# Mutating a minibinder against an N-acetyltransferase domain-containing protein

The target is an N-acetyltransferase domain-containing protein.

Target sequence: MITHRRFESSDADEATSLIATTMLTTNIKDYSKAYIEDDLKHLTAKDLIERAKDFHCYVLVDNGQNKIVAIGSIGPYWGKEDESSLFNIFVLPDYQGQGIGKQLIQILEQDSYFKRAKRIEIPASITGLKFYEKMGYTFKNGISQVDQEGLYRLEKFNN

Starting binder: SKEELKRLKRAVEILYEEFKKRGIDSEALHKMTDEEGEKLLKEVLKKNGVDYEEYKRLAVKVLRKRGYPYKNPSGSILAEAVYYFVPVLRGEK

Structure prediction before any mutation:
Amino acid sequence: MITHRRFESSDADEATSLIATTMLTTNIKDYSKAYIEDDLKHLTAKDLIERAKDFHCYVLVDNGQNKIVAIGSIGPYWGKEDESSLFNIFVLPDYQGQGIGKQLIQILEQDSYFKRAKRIEIPASITGLKFYEKMGYTFKNGISQVDQEGLYRLEKFNN
Amino acid sequence: SKEELKRLKRAVEILYEEFKKRGIDSEALHKMTDEEGEKLLKEVLKKNGVDYEEYKRLAVKVLRKRGYPYKNPSGSILAEAVYYFVPVLRGEK
């Protein structure tokens, strides 16, 4: 049974392991190992704990296995009171294709940061592009090329 | 560091004043292409003796400390971030 709750500092080591496993298993198809390892230097347990102070970070838990299987966060888009951003959406490889990613997006879209915002942005990996498109996100300003970080910038508008 | 923050603050103030002078607001920066943003930043910073790569390096340090996961942000992102940096560096946020 998959449940959700807010990320807590005690989750940080498990969460960093989840991110590393997912990037090195799934994202490796689109990014070099060196790129991924460099990116992981900036996604340490300390980084996740600091982010959770200002952003709303969620974990999805498989209670039968007593383990975190997905993470994702939402926060303000650079201090704009009516714009927000999703960050760091990861689902463990063995749990992909089971609707867990959709469940996570739905949780984030019920968050107060989402509801306050007229526009929500995602810096999306090549690996994740089709998933976010299915969730209703589109290219920011119609730009369908990756940026110099190798990411698409996607957005969704609230009415 | 204290000296790096002072350099970033100077660069941001230079950019902010020039953006105001040209009537370039946050919405206009938001709509820029990466190439347009980079060109704008390089032009203004060079004119004022500030290195673009140094500005980017310092900007990234502040963004990461605030929880944003950028490591090599595009020129459009760095340009749009100026309006974010102004209140942050003035101690207003």
């Amino acid at each position: 049974m998959i449940t959700h709750r807010r990320f807590e500092s005690s989750d940080a080591d498990e969460a960093t392991s989840l991110i590393a496993t997912t990037m090195l298993t799934t994202n490796i198809k689109d990014y070099s190992k060196a790129y991924i390892e460099d990116d992981l230097k900036h996604l340490t347990a300390k980084d996740l704990i600091e982010r959770a102070k200002d952003f709303h970070c969620y974990v999805l838990v498989d209670n039968g296995q007593n383990k975190i299987v997905a993470i994702g966060s939402i926060g303000p888009y650079w201090g704009k009171e009516d714009e927000s951003s999703l960050f760091n959406i990861f689902v463990l490889p063995d749990y992909q294709g089971q609707g867990i990613g959709k469940q996570l997006i739905q949780i984030l879209e019920q968050d107060s940061y989402f509801k306050r915002a007229k526009r929500i942005e995602i810096p999306a990996s090549i690996t994740g592009l089709k998933f976010y498109e299915k969730m209703g996100y589109t290219f920011k300003n119609g730009i369908s090329q990756v940026d110099q970080e190798g990411l698409y910038r996607l957005e969704k508008f609230n009415n | 560091s204290k000296e790096e923050l002072k350099r970033l603050k100077r660069a941001v103030e230079i950019l902010y004043e020039e953006f105001k002078k040209r009537g370039i607001d946050s919405e206009a920066l938001h709509k820029m292409t990466d190439e347009e943003g980079e060109k704008l930043l390089k032009e203004v910073l060079k004119k004022n003796g500030v290195d673009y790569e140094e500005y980017k390096r310092l900007a990234v340090k502040v963004l990461r400390k605030r929880g944003y996961p950028y490591k090599n942000p595009s020129g459009s992102i760095l340009a749009e971030a100026v309006y974010y940096f102004v209140p942050v560096l003035r101690g207003e946020k």

All structures and binding effects described here are computed predictions, not measurements.

## Round 1: Arg64→Leu, Arg66→Phe, Ile77→Ala

Together, Arg64→Leu, Arg66→Phe and Ile77→Ala give a predicted loss and are dropped. Originally, binder Arg64 hydrogen-bonds to target His42, binder Arg66 grazes target Asp54 and Phe55, and binder Ile77 rests against target Trp78. The variant cannot be placed reliably. Losing a hydrogen bond and hydrophobic bulk may matter, but no single mutation can be blamed.

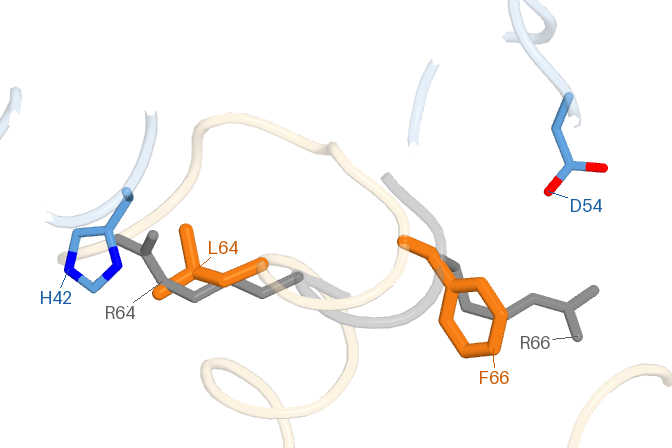
Arg64→Leu and Arg66→Phe near target His42 and Asp54, with old side chains gray, new ones orange and target residues blue. Dashes in these pictures mark polar contacts in a single prediction; the discussion ignores those that don't recur across predictions.

## Round 2: Tyr68→Phe

Tyr68→Phe leaves computed binding about level, so tyrosine stays. This loop residue lies against target Phe55, Trp78 and Phe87 and hydrogen-bonds to the target backbone at Pro76 and Trp78. Phenylalanine, lacking the hydroxyl, retains only the Phe55 and Trp78 packing, suggesting that the ring matters more than those bonds.

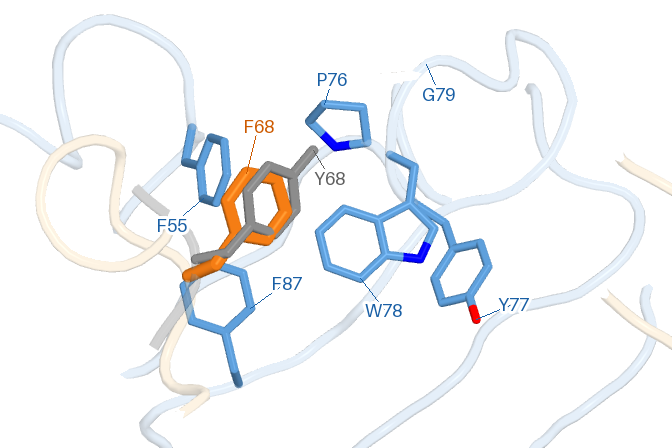
Tyr68→Phe among target Phe55, Pro76, Trp78 and Phe87.

## Round 3: Val60→Ala

Val60→Ala makes little predicted difference and is not kept. The valine, in helix 4, has no stable target contact, and the variant's placement is too uncertain to interpret.

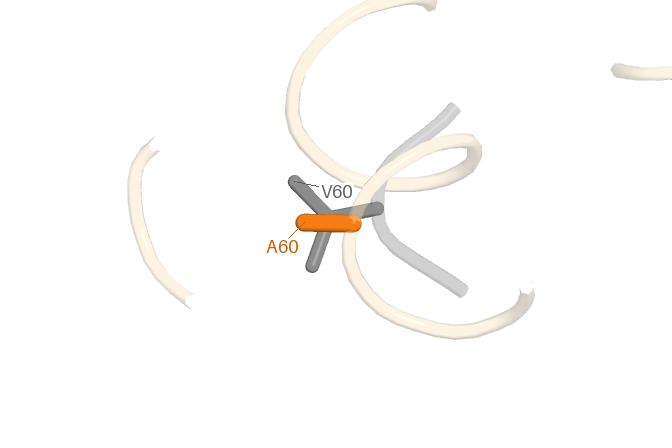
Val60→Ala, with no target residue close enough to show.

## Round 4: Tyr70→Gln

With Tyr70→Gln, the prediction hardly moves, and tyrosine remains. Glutamine preserves this loop position's contact with target Trp78 and adds target Glu149. Elsewhere, new hydrogen bonds to target Arg119 and Gln148 may offset two costs: binder Glu80 nears the like-charged target Glu83, and binder Ala81 leaves Trp78.

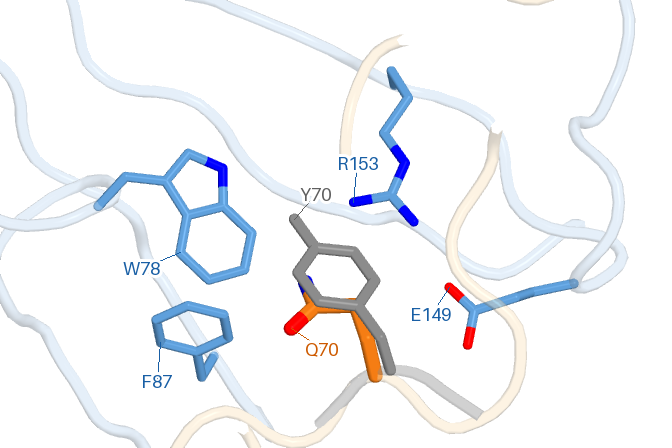
Tyr70→Gln beside target Trp78, Phe87 and Glu149.

## Round 5: Glu80→Asp

Glu80→Asp is computed to be roughly neutral and is set aside. From helix 5, glutamate touches target Tyr77 and Trp78 and forms salt bridges with target Lys80 and Lys140. The shorter aspartate keeps only the hydrogen bond to Tyr77, so those bridges may contribute little.

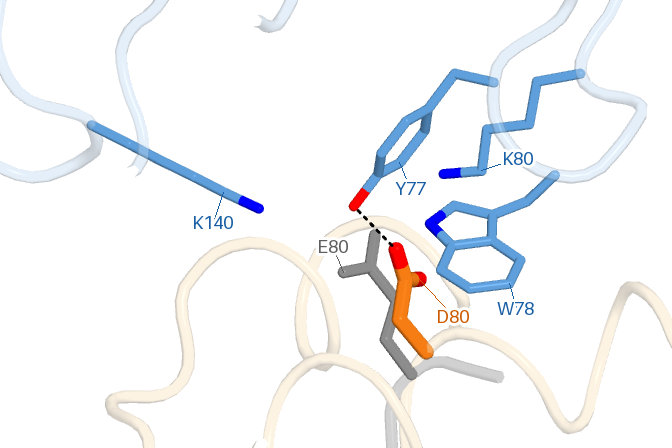
Glu80→Asp with target Tyr77, Trp78, Lys80 and Lys140.

## Round 6: His30→Ser, Asn48→His, Ala81→Thr

Combining His30→Ser, Asn48→His and Ala81→Thr brings a large predicted gain, making this the best design so far. In helix 2, binder His30 leans on target Arg119 and Lys140 and makes a backbone hydrogen bond to target Asn141; serine only skims that area. Binder position 48 stays off the interface, while binder Thr81 offers target Trp78 a larger side chain than alanine.

Hydrogen bonds also form to target His42 and Gln148, and binder Glu80 trades its salt bridge with target Lys80 for one with target Arg153. The credit cannot be divided among the mutations.

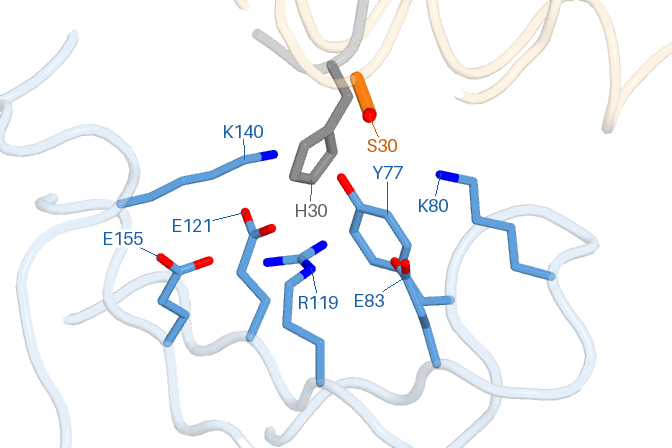
His30→Ser near target Lys80, Arg119 and Lys140.

## Round 7: Leu63→Ala

With Leu63→Ala, computed binding goes up, and the mutation is kept. Leucine only brushes target Trp78, whereas alanine sits against it, perhaps because a smaller side chain lets helix 4 approach the ring. Binder Glu80 regains its bridge to target Lys80 and loses the one to target Lys140.

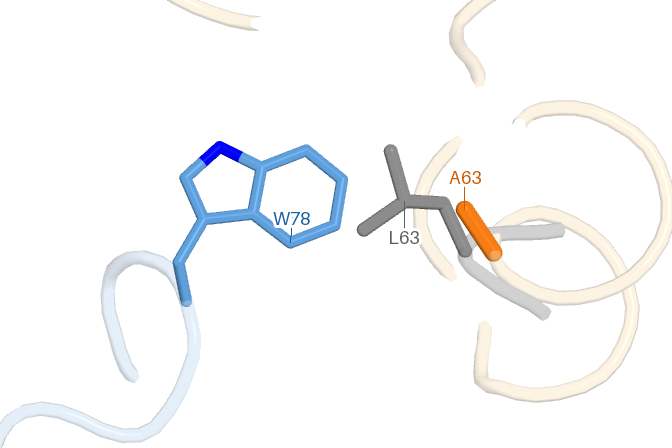
Leu63→Ala beside target Trp78.

## Round 8: Ser30→Tyr, Pro69→Trp, Ser76→Ala

The variant with Ser30→Tyr, Pro69→Trp and Ser76→Ala comes out behind in the prediction and is discarded. The tyrosine adds packing and hydrogen bonds around target Asn141. However, binder position 69 moves from target Phe87 to Asp39, and alanine cannot keep serine's hydrogen bond to target Arg153. Binder Ser26 also loses its bond to target Lys80. These losses, or a loop loosened without proline, may outweigh the additions.

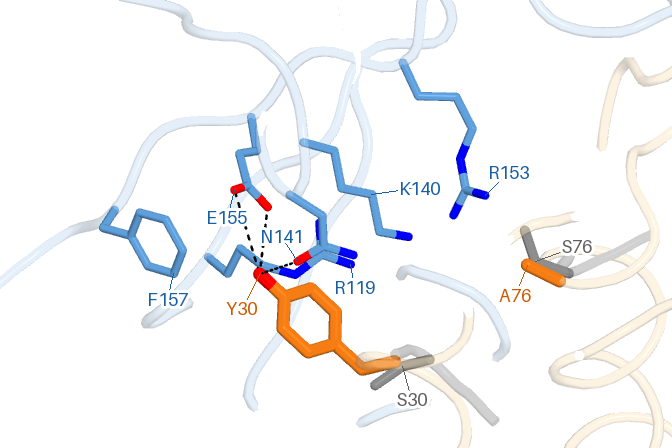
Ser30→Tyr and Ser76→Ala with target Arg119, Asn141, Arg153 and Glu155.

## Round 9: Tyr68→Glu

Tyr68→Glu produces a large predicted loss, so tyrosine stays. No dependable bound structure emerges. Since phenylalanine is tolerated here, the likely problem is replacing a ring with a charge among the target's aromatic Phe55, Trp78 and Phe87.

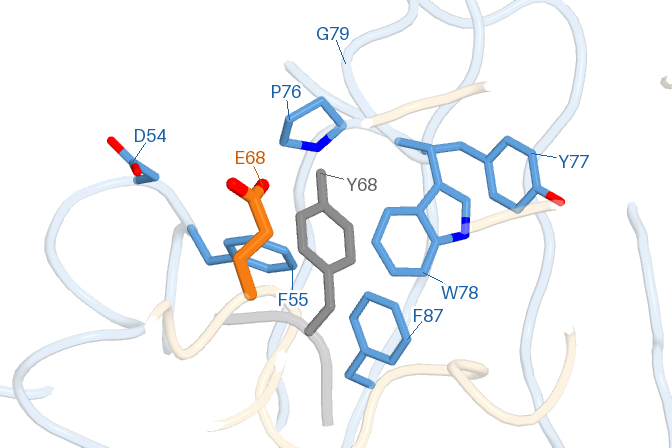
Tyr68→Glu, overlaid on the earlier design's pose, among target Phe55, Trp78 and Phe87.

## Round 10: Pro87→Lys

Pro87→Lys makes the design more likely to bind, by the model, and carries forward. Proline has no lasting target contact and lysine scarcely reaches target Gly79, so contacts explain little. Removing a proline, which interrupts backbone hydrogen bonding, may steady helix 5.

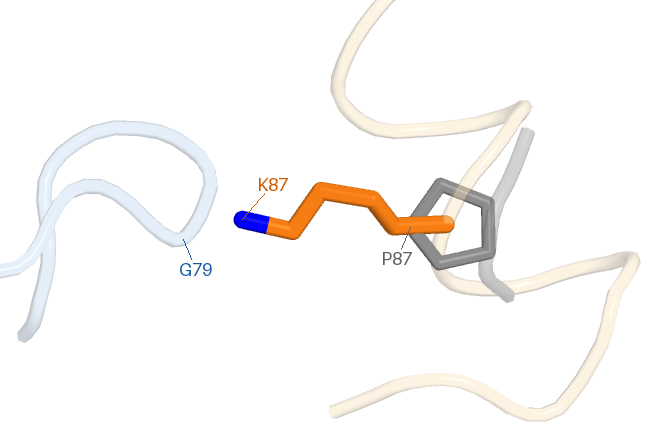
Pro87→Lys near target Gly79.

## Round 11: Val60→Ala, Val62→Leu, Gly75→Ala

The combination of Val60→Ala, Val62→Leu and Gly75→Ala is computed to be favorable and is adopted. None of these positions steadily touches the target, before or after. Elsewhere, binder Lys71, Ser74 and Phe85 gain packing against target Asp38, Asp147 and Trp78, respectively, while some polar contacts disappear. Alanine and leucine suit helices better than valine and glycine, so the effect may be indirect, although Val60→Ala alone is neutral in round 3.

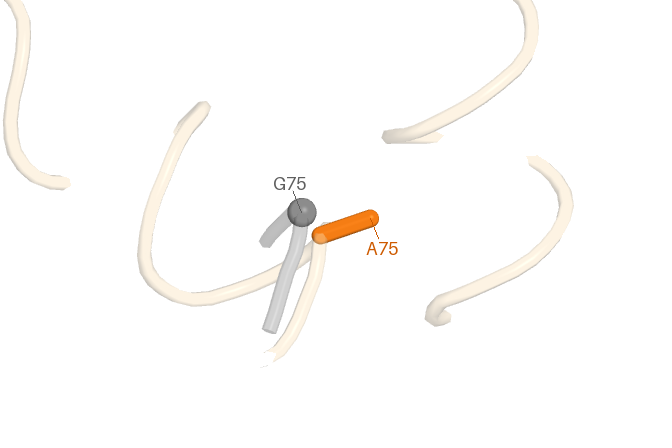
Gly75→Ala, with no target residue near enough to draw.

## Round 12: Val44→Ile

Val44→Ile leaves predicted binding essentially unchanged and is not retained. Neither side chain, in helix 3, makes a persistent target contact.

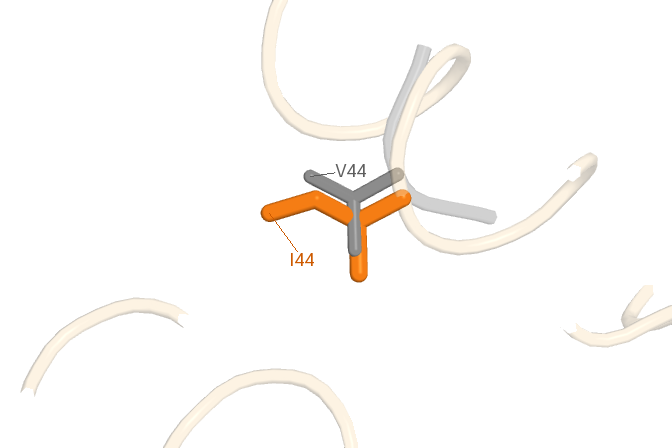
Val44→Ile, with no target residue in range.

## Round 13: Tyr70→Gly, Lys71→Glu, Ile77→Met

After Tyr70→Gly, Lys71→Glu and Ile77→Met, computed binding goes down sharply, and all are rejected. Binder Lys71 forms salt bridges with target Asp38 and Asp39; glutamate manages only a hydrogen bond to target His42. Glycine gives up packing against target Trp78 and Phe87, while methionine preserves isoleucine's contacts. Charge reversal beside an acidic patch is a plausible cause, though it is not tested alone.

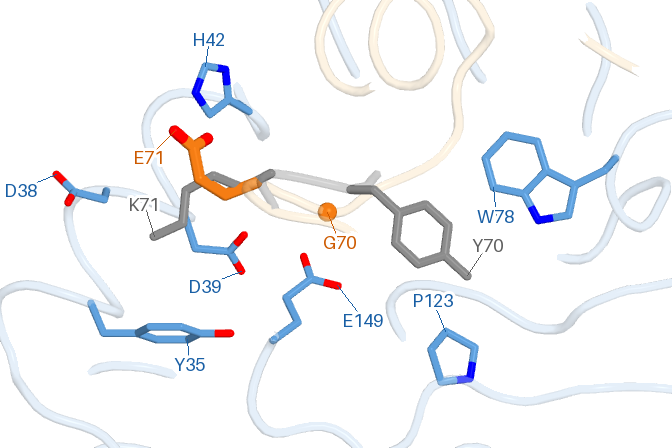
Lys71→Glu and Tyr70→Gly with target Asp38, Asp39, His42 and Trp78.

## Round 14: Ala63→Trp, Asn72→Arg, Glu80→Tyr

Ala63→Trp, Asn72→Arg and Glu80→Tyr together come out far behind in the prediction and are dropped. The tryptophan still touches target Trp78, and the arginine keeps a backbone hydrogen bond to target Glu149 but not the packing. The tyrosine lies against target Lys80, giving up bonds to target Tyr77, Lys140 and Arg153. The binder shifts position, possibly to accommodate the added bulk.

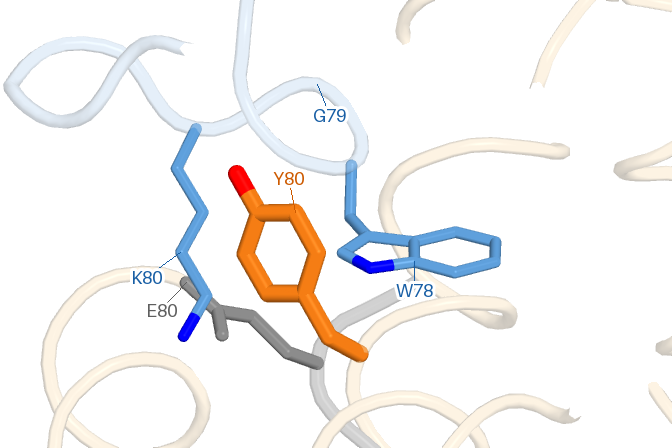
Glu80→Tyr near target Trp78, Gly79 and Lys80, with the old binder overlaid on the new pose.

## Round 15: Ser74→Asn

Ser74→Asn is computed to be unfavorable, so serine stays. Both residues touch target Asp147, leaving no local explanation. Binder Ser26, Ser30 and Pro69 lose contacts with target Lys80, Asn141 and Arg51, respectively, hinting at a wider disturbance.

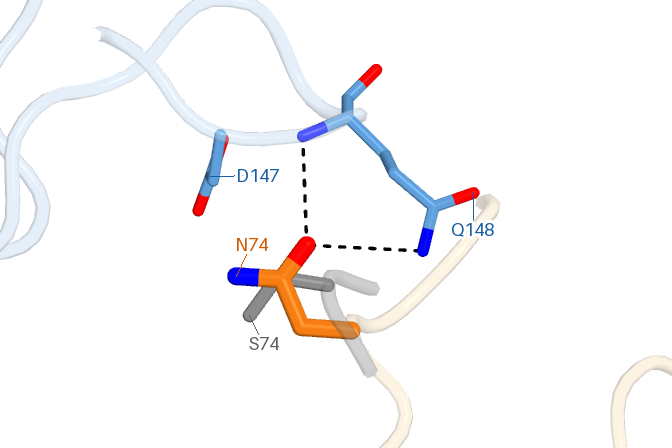
Ser74→Asn beside target Asp147 and Gln148.

## The final design

The best design overall comes from round 11 and stands far ahead of the start in the prediction. It carries His30→Ser, Asn48→His, Val60→Ala, Val62→Leu, Leu63→Ala, Gly75→Ala, Ala81→Thr and Pro87→Lys.

Final binder: SKEELKRLKRAVEILYEEFKKRGIDSEALSKMTDEEGEKLLKEVLKKHGVDYEEYKRLAAKLARKRGYPYKNPSASILAETVYYFVKVLRGEK

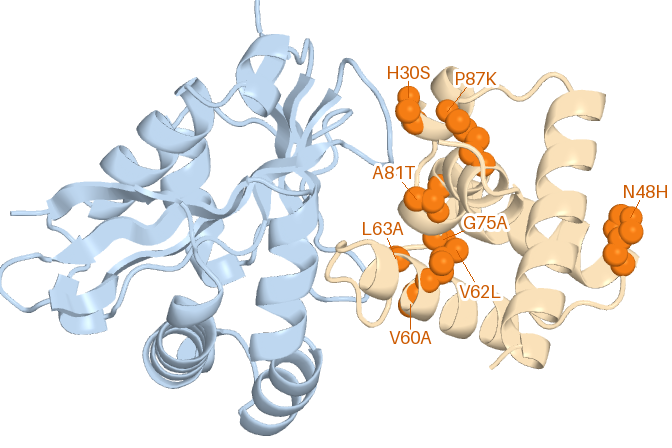
The final complex, with the target pale blue, the binder pale orange and side chains that differ from the start as orange spheres.

## What this target wants from a binder

The predictions favor surrounding target Trp78 with nonpolar surface, supplied by binder Ala63, Tyr68, Tyr70, Ile77, Thr81, Tyr84 and Phe85. On the binder, position 68 calls for an aromatic ring, 63 does better small, and 70 tolerates glutamine.

Around this core, the favored design pairs binder Lys71 with target Asp38 and Asp39, binder Arg64 with target His42, and an acidic binder residue at 80 with target Tyr77. It keeps Pro69 and Ser74 in its loop, has helix-friendly residues at 62, 75 and 87, and carries Ser30, His48 and Thr81, whose support is as a group.

The predictions argue against glutamate at binder position 68 and asparagine at 74. Less certainly, because the mutations come in combinations, they discourage reversing the charge at 71 or adding bulk across 63, 72 and 80.